The target was the protease inhibitor Inh from Burkholderiaceae. Its binding site spanned several strands and their neighboring loops, mixing acidic side chains with small hydrophobic patches.

Target sequence: MKILKSIPLGCALIVFSHSVGAFSHSFNGEWDWRDAPISRTFSVDLKQHGRKLRGQYCAVAQNGNRVDCDDEENSNIEGDIDAAGQSATVSFSSFFGAKNGKAKIKMSDGRLIWHIIKNPTGGEFYAPSDAILDRH

The starting binder was a nanobody: EVQVVESGGGLVQPGGSLRLSCAASGFTSSWRLILMGWYRQAPGNQHERVAIIDRVGRTDYPDSVKGRFTISRDNAKNTGYLQMNSLKSEDTAVYYCAALIRGRGAQYYWGQGTQVTVSS

Predicted complex (target, then binder):
């Protein structure tokens, strides 16, 4: 009788899932790009209601000569938070007439990551392509 | 109504110091003071930026004043300051404070200016 060799138990599938943060309204508030180039500022004010994300950015460039900001009542950012709750794809416009921009907003390690997916067109815009923002 | 008021100008000898103040008022606490700056104009010249400071305290200066002038702000008081050291005759100008405030729109508010005269 041939003895069947045992199958080694050395193949563990390690499935790492990204933890869904337990942050109630984790996108809410004021966010500042503290590491901006000296000639620039960028801030984002966000309001989360359920899975809806709305807000406004304020982008200043050229040592204050370009002010891409407006009244906080005039949202220029809107979109939906994804099912995992840690990112959103948003549409945005500039206050200089550029329209139909797209950006990804992610939460990572308590910081807000801003990344433009599609530049807005039809005007100027001064939002950065990439920023890592801290809660104010 | 939003107001920006400078103070602290005067006559000083070369090598002396002055501290200018800029008080911004007349807006609600939900409004945001984004950027505060000091500009100067001597007769016959354009405005020259001499210092800016943002909401998080980052500053920028032209080479003409770097190392001699220091801008600061007290966000709780909506007040900015310009410490001017090692003053030279070429620093003689009217100094204007400008505040970029976001409330109903985002716009600059300018003070009326304060005279700084550096003369022996």
């Amino acid at each position: 009788m041939k003895i069947l060799k045992s199958i080694p138990l050395g193949c563990a599938l390690i499935v790492f899932s990204h933890s869904v943060g337990a942050f109630s309204h984790s996108f809410n508030g004021e966010w500042d790009w503290r590491d901006a180039p000296i000639s620039r500022t960028f801030s984002v004010d966000l309001k989360q209601h359920g899975r809806k994300l709305r807000g406004q950015y304020c982008a200043v460039a050229q040592n204050g000569n370009r002010v891409d900001c407006d009244d906080e009542e005039n949202s220029n950012i809107e979109g939906d938070i994804d099912a995992a709750g840690q990112s959103a794809t948003v549409s945005f416009s500039s206050f200089f007439g550029a329209k139909n921009g797209k950006a990804k907003i992610k939460m990572s390690d308590g910081r807000l990551i801003w990344h433009i997916i599609k530049n807005p067109t039809g005007g100027e815009f001064y939002a950065p392509s990439d920023a890592i923002l801290d809660r104010h | 109504e939003v107001q920006v008021v400078e103070s602290g100008g005067g006559l000083v000898q070369p090598g002396g110091s002055l501290r200018l103040s800029c008080a911004a008022s007349g807006f609600t606490s939900s409004w945001r003071l984004i950027l505060m700056g000091w500009y100067r104009q001597a007769p016959g010249n354009q405005h020259e930026r001499v210092a800016i400071i943002d909401r998080v305290g980052r500053t920028d200066y032209p080479d003409s004043v770097k190392g001699r002038f220091t801008i600061s702000r007290d966000n709780a008081k909506n007040t900015g300051y310009l410490q001017m050291n090692s003053l030279k005759s070429e620093d003689t100008a009217v100094y204007y404070c400008a505040a970029l405030i976001r409330g109903r729109g985002a716009q600059y508010y300018w003070g009326q200016g304060t005279q700084v005269t550096v003369s022996s």

Numbering runs sequentially along each chain, not by an antibody scheme. All structures and binding effects here were a prediction model's presumably reasonable guesses, not measurements.

The first variant changed glycine 105 to lysine in the binder's CDR3 loop, where glycine had grazed target Asp70 and Asp71. Checked computationally, it looked like a downgrade. No reliable pose emerged; despite the complementary charge, lysine may have been too bulky.

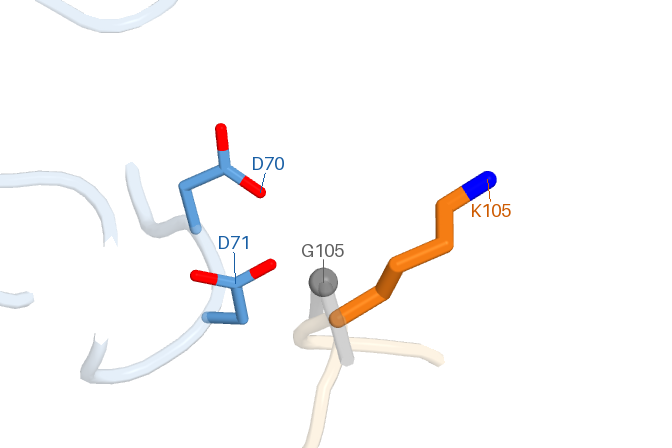
Glycine 105 to lysine, with the old residue gray, the new orange, and target Asp70 and Asp71 blue. Dashes in these pictures mark polar contacts in a single prediction; only those that persist from model to model count as bonds in the text.

In CDR2, aspartate 54 to tyrosine replaced a residue resting against target Thr41. This yielded a much looser predicted binder. It could not be placed with confidence, perhaps because the ring lacked room.

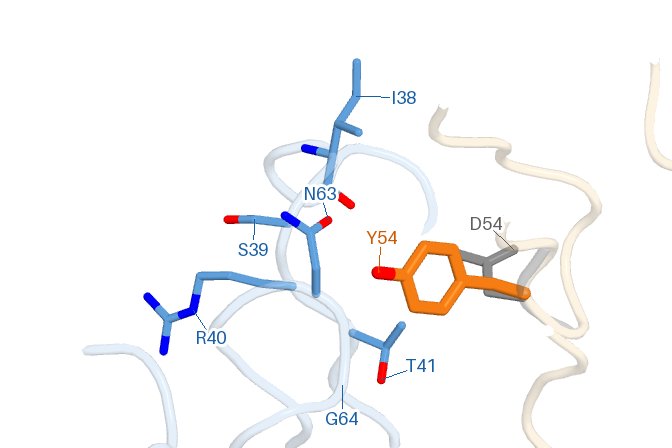
Aspartate 54 to tyrosine, overlaid on the earlier pose near target Ile38 and Thr41.

Arginine 32 to serine, in CDR1, came with aspartate 54 to threonine. The arginine had formed salt bridges with target Glu30 and Asp45, while the aspartate met Thr41. Predicted affinity fell sharply. With no dependable pose, neither change could be singled out.

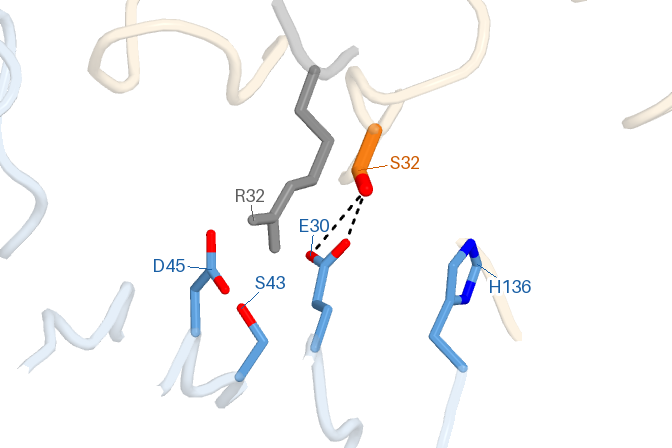
Arginine 32 to serine, near target Glu30 and Asp45.

Alanine 106 to proline altered a CDR3 contact with target Cys69. In silico, this looked like an upgrade, and it became the parent sequence, the base for subsequent changes. Proline touched target Val67, Cys69 and Asp70, although binder Arg102 lost its salt bridge to target Asp45. The ring plausibly added packing and stiffened the loop.

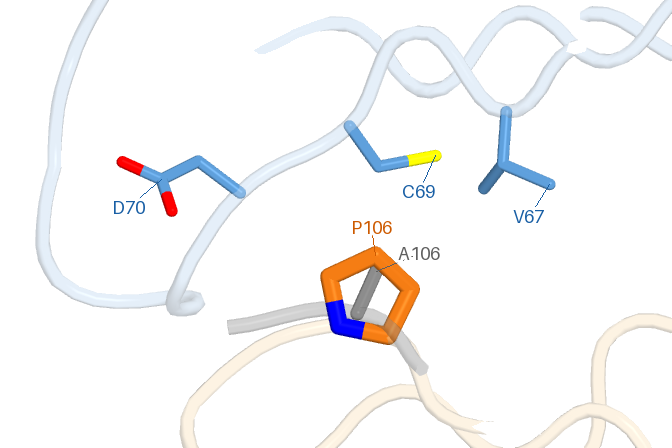
Alanine 106 to proline, beside target Val67, Cys69 and Asp70.

Arginine 32 to glycine was paired with arginine 104 to serine. The former had a salt bridge to target Glu30; the latter brushed Asp71. Together they gave a tighter modelled binder, and both were kept. Neither new residue made much contact, but binder Trp31 now hydrogen-bonded to target Glu30 and lay against it and Ser43. Glycine may have freed its neighbor to settle there, outweighing contacts lost by binder Ile34, Asp54 and Arg55, though neither change was tested alone.

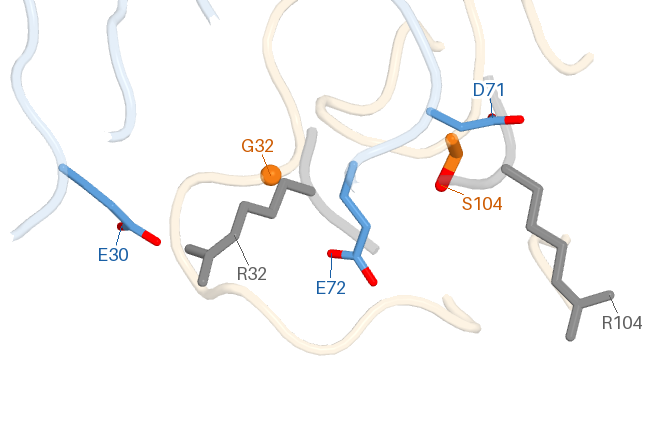
Arginine 32 to glycine and arginine 104 to serine, with target Glu30, Asp71 and Glu72.

Aspartate 54 to threonine returned alongside glutamine 107 to tyrosine. The aspartate now only skimmed target Ile38 and Thr41, and the glutamine had no regular partner. Computed affinity dropped steeply. The pose was uncertain, and such faint original contacts did not explain the loss.

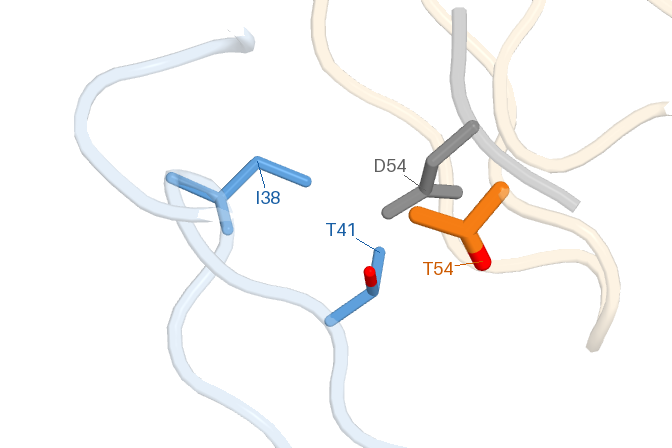
Aspartate 54 to threonine, near target Ile38 and Thr41.

Arginine 55 to phenylalanine and aspartate 60 to methionine replaced, respectively, a salt bridge to target Asp32 and a glancing contact with Asn63. Modelling suggested a major downgrade. No convincing pose formed, possibly because hydrophobic side chains suited these polar surroundings poorly.

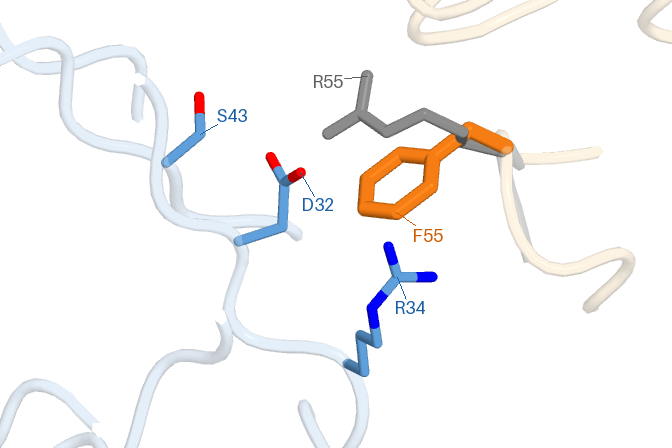
Arginine 55 to phenylalanine, near target Asp32, Arg34 and Ser43.

Next came arginine 58 to tryptophan with glycine 105 to valine. The arginine had hydrogen-bonded to the target backbone at Ala36, Pro37 and Arg40, and the glycine's backbone to target Asp71. The pair produced a far weaker predicted binder, with no settled placement. Lost hydrogen bonds or crowding at either position could have been responsible.

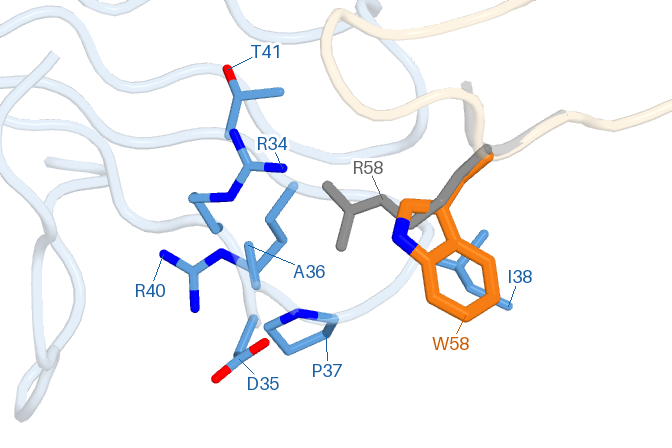
Arginine 58 to tryptophan, overlaid on the earlier pose near target Ala36, Pro37 and Arg40.

Arginine 55 to serine accompanied valine 56 to asparagine. The arginine had paired with target Asp32, while the valine lightly touched Asp32 and Arg34. Predicted affinity increased, and both changes entered the parent sequence. Binder Ser55 merely grazed target Thr41, but the asparagine hydrogen-bonded to the backbone of target Trp33 and leaned on Arg34.

Elsewhere, binder Trp31 reached target Asp45 and binder Asp54 regained target Thr41, while binder Arg58 and Pro106 let go of target Arg40 and Val67, respectively. The new backbone bond and repacking may together have outweighed the salt bridge.

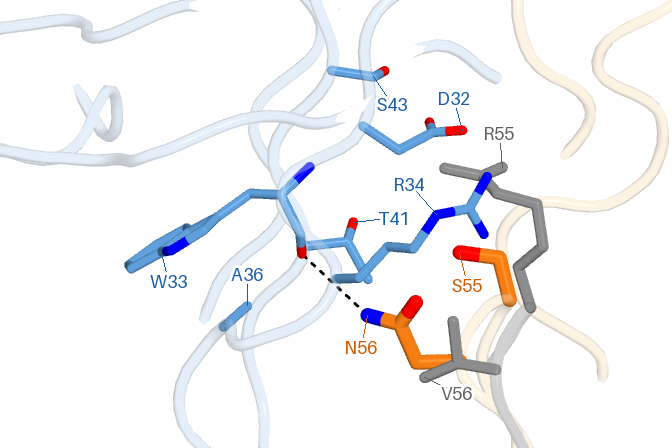
Arginine 55 to serine and valine 56 to asparagine, with target Asp32, Trp33, Arg34 and Thr41.

Arginine 58 to isoleucine replaced a side chain that bonded to the backbone of target Ala36 and rested on Ile38. Checked computationally, it looked like a severe downgrade. No trustworthy pose remained, suggesting that hydrophobic packing could not replace arginine's reach and hydrogen bonding.

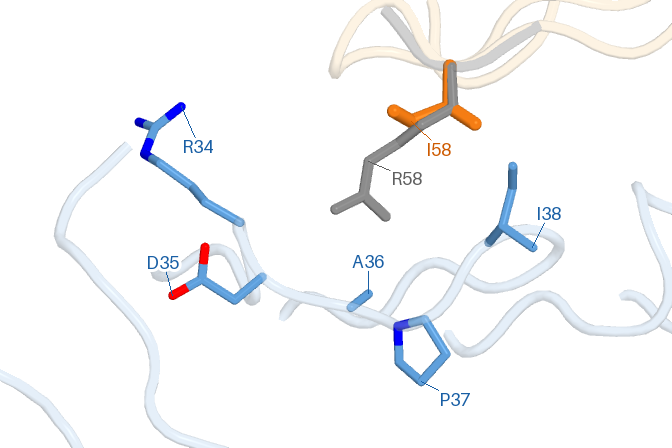
Arginine 58 to isoleucine, overlaid on the earlier pose near target Ala36 and Ile38.

Serine 30 to proline was combined with arginine 58 to serine. Binder Ser30 had hydrogen-bonded to target Glu30 and, through its own backbone, His136; the arginine held target Ala36 and Ile38. The result was expected to bind much more loosely, and its pose was unresolved. Proline lacks a backbone amide hydrogen and serine is short, so either could have broken bonds.

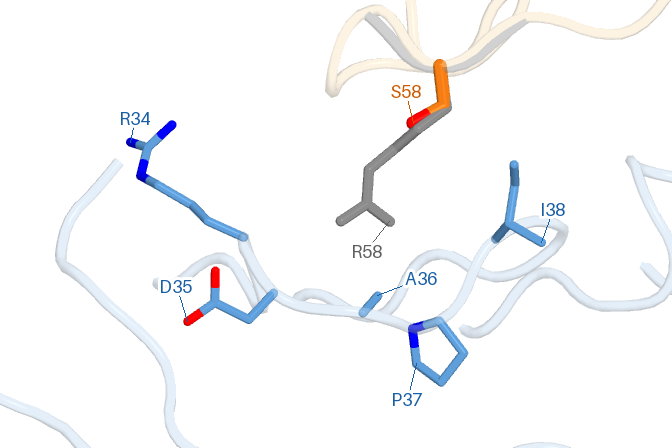
Arginine 58 to serine, overlaid on the earlier pose near target Ala36 and Ile38.

Aspartate 60 to tyrosine came with arginine 102 to glutamate. The aspartate had scarcely met target Asn63, whereas the arginine hydrogen-bonded to target Ser43 and Gln56 and lay against Cys58. Modelled affinity decreased greatly, leaving no clear pose. Glutamate could not donate those bonds and may have been repelled by nearby acids, although tyrosine might also have contributed.

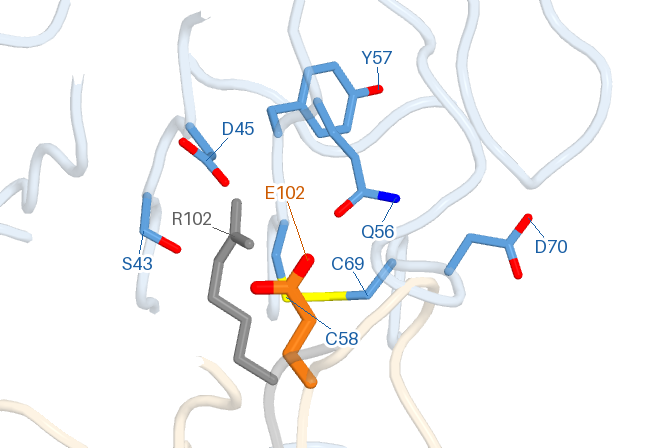
Arginine 102 to glutamate, overlaid on the earlier pose near target Ser43, Asp45 and Gln56.

Aspartate 54 to threonine was then tried alone, at the contact with target Thr41. In silico it was a large downgrade, without a reliable pose. Threonine thus needed no accompanying change to do harm, perhaps through its branching or missing charge.

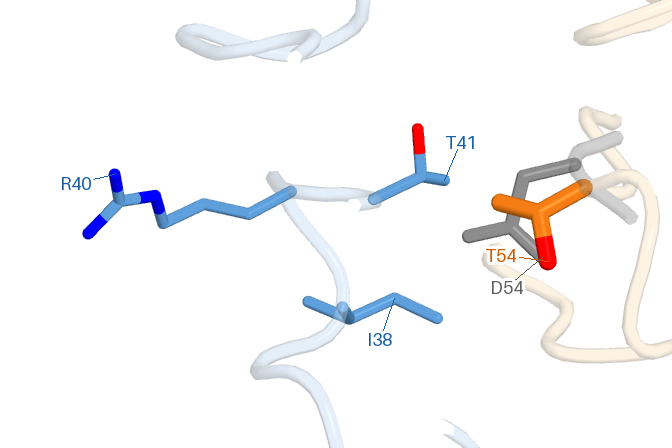
Aspartate 54 to threonine, beside target Ile38, Arg40 and Thr41.

Tryptophan 31 to aspartate was paired with serine 104 to glycine. The binder's tryptophan had covered target Glu30 through Asp32, Ser43 through Asp45, and His136; the serine just brushed Asp71. These changes yielded a far looser predicted binder. It adopted a different pose in which neither new residue held a steady contact. A small acid probably made a poor cover for this acidic patch.

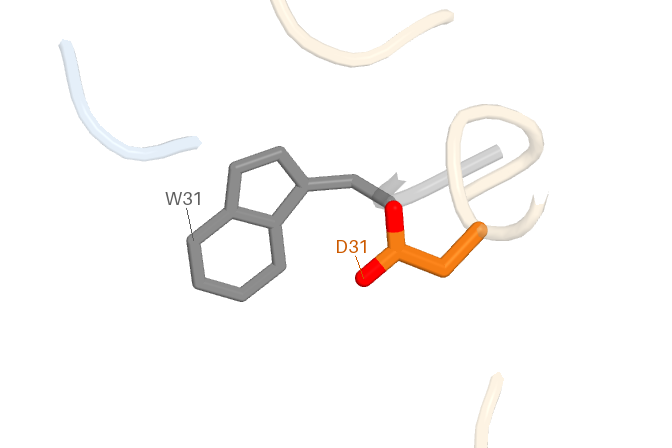
Tryptophan 31 to aspartate, drawn without target residues.

Tryptophan 31 to phenylalanine, again with serine 104 to glycine, altered those same contacts. Computed affinity fell markedly. Phenylalanine only grazed target His136, and glycine Asp70 and Asp71. Binder Ser30 lost its bond to target His136, and binder Arg102 traded target Gln56 and Cys58 for a salt bridge with Asp32. Tryptophan's larger, hydrogen-bonding ring seemed important, though the shared glycine change clouded both comparisons.

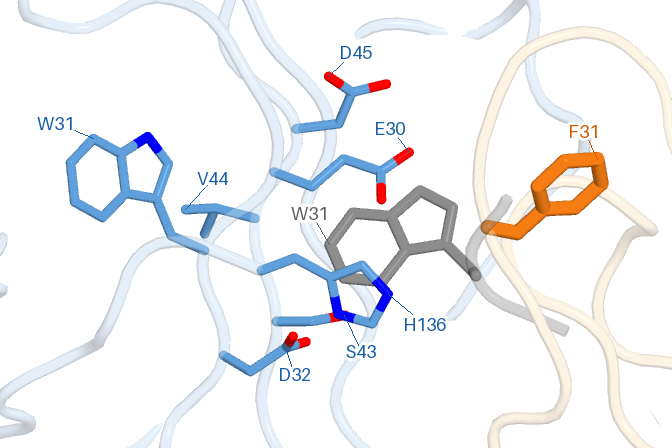
Tryptophan 31 to phenylalanine, with target Glu30, Ser43, Asp45 and His136.

Asparagine 56 to valine and arginine 58 to lysine replaced residues bonded to the target backbone at Trp33 and Ala36, respectively. The calculation pointed to a downgrade. Valine still touched target Arg34, and lysine Ala36 and Ile38, but both hydrogen bonds vanished, as did that from binder Ser30 to target His136. Packing and positive charge apparently were not enough.

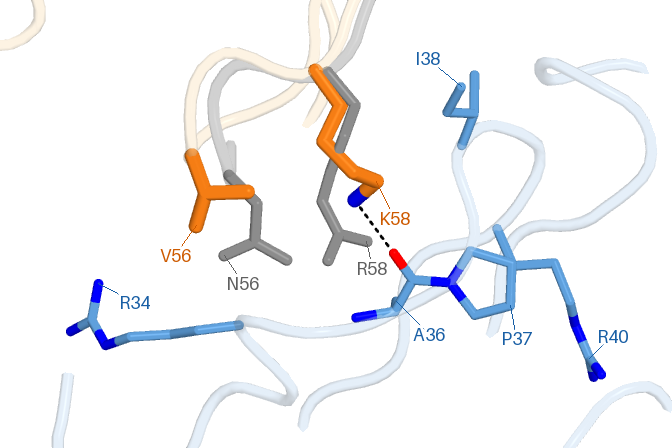
Asparagine 56 to valine and arginine 58 to lysine, with the old binder overlaid on the new pose near target Arg34, Ala36 and Ile38.

Aspartate 54 to glycine and arginine 102 to glycine removed one side chain touching target Thr41 and another engaging Ser43, Gln56 and Cys58. This gave a much weaker modelled binder that could not be confidently positioned. Missing contacts or added flexibility in either loop might explain it.

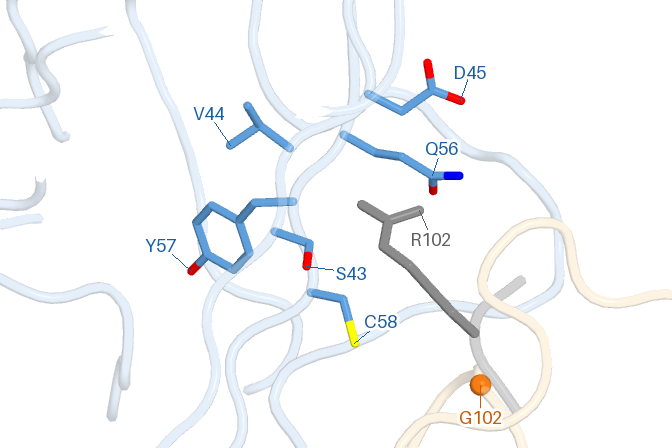
Arginine 102 to glycine, near target Ser43, Gln56 and Cys58.

Aspartate 54 to asparagine came with threonine 59 to asparagine. The aspartate had rested on target Thr41; the threonine had no consistent partner. Predicted affinity decreased substantially. Binder Asn54 kept that contact and Asn59 skimmed target Ile38. Binder Arg49 and Pro106 gained packing, but Ser30 lost its hydrogen bonds and binder Trp31 left target Asp45. Aspartate's charge may have mattered, though the local contacts did not explain the decline.

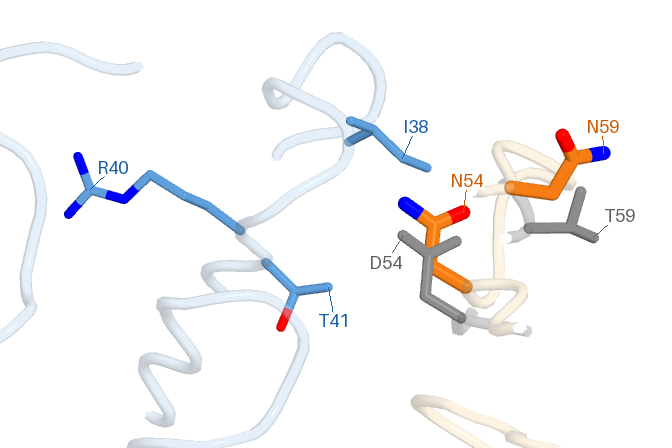
Aspartate 54 to asparagine and threonine 59 to asparagine, near target Ile38, Arg40 and Thr41.

The best design overall carried arginine 32 to glycine, arginine 55 to serine, valine 56 to asparagine, arginine 104 to serine and alanine 106 to proline. It was predicted to bind far better than the start, with a confidently modelled interface.

Final sequence: EVQVVESGGGLVQPGGSLRLSCAASGFTSSWGLILMGWYRQAPGNQHERVAIIDSNGRTDYPDSVKGRFTISRDNAKNTGYLQMNSLKSEDTAVYYCAALIRGSGPQYYWGQGTQVTVSS

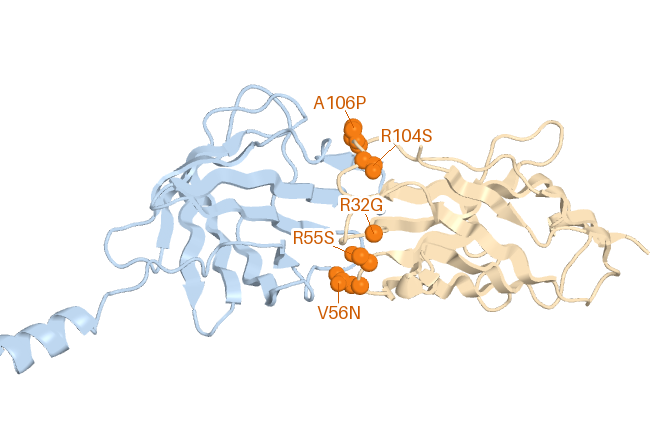
The final complex, with the target pale blue, the binder pale orange and changed side chains as orange spheres.

The predictions favored a broad aromatic ring at binder Trp31, a short acid at Asp54, and side chains able to hydrogen-bond to the target's backbone at Asn56, Arg58 and Arg102. Of these, only Asp54 and Arg58 were tested singly. Binder Ser30, Gly103, Gly105 and Tyr108 supplied further hydrogen bonds, Ile52 and Leu100 added packing, and proline was preferred over alanine at 106.

Although the site was acidic, the predictions accepted small residues in place of the binder's arginines at 32, 55 and 104, in the combinations tried. They argued against adding bulk at 105, shrinking binder Trp31, replacing Asp54, or giving up the arginines that held the target's backbone.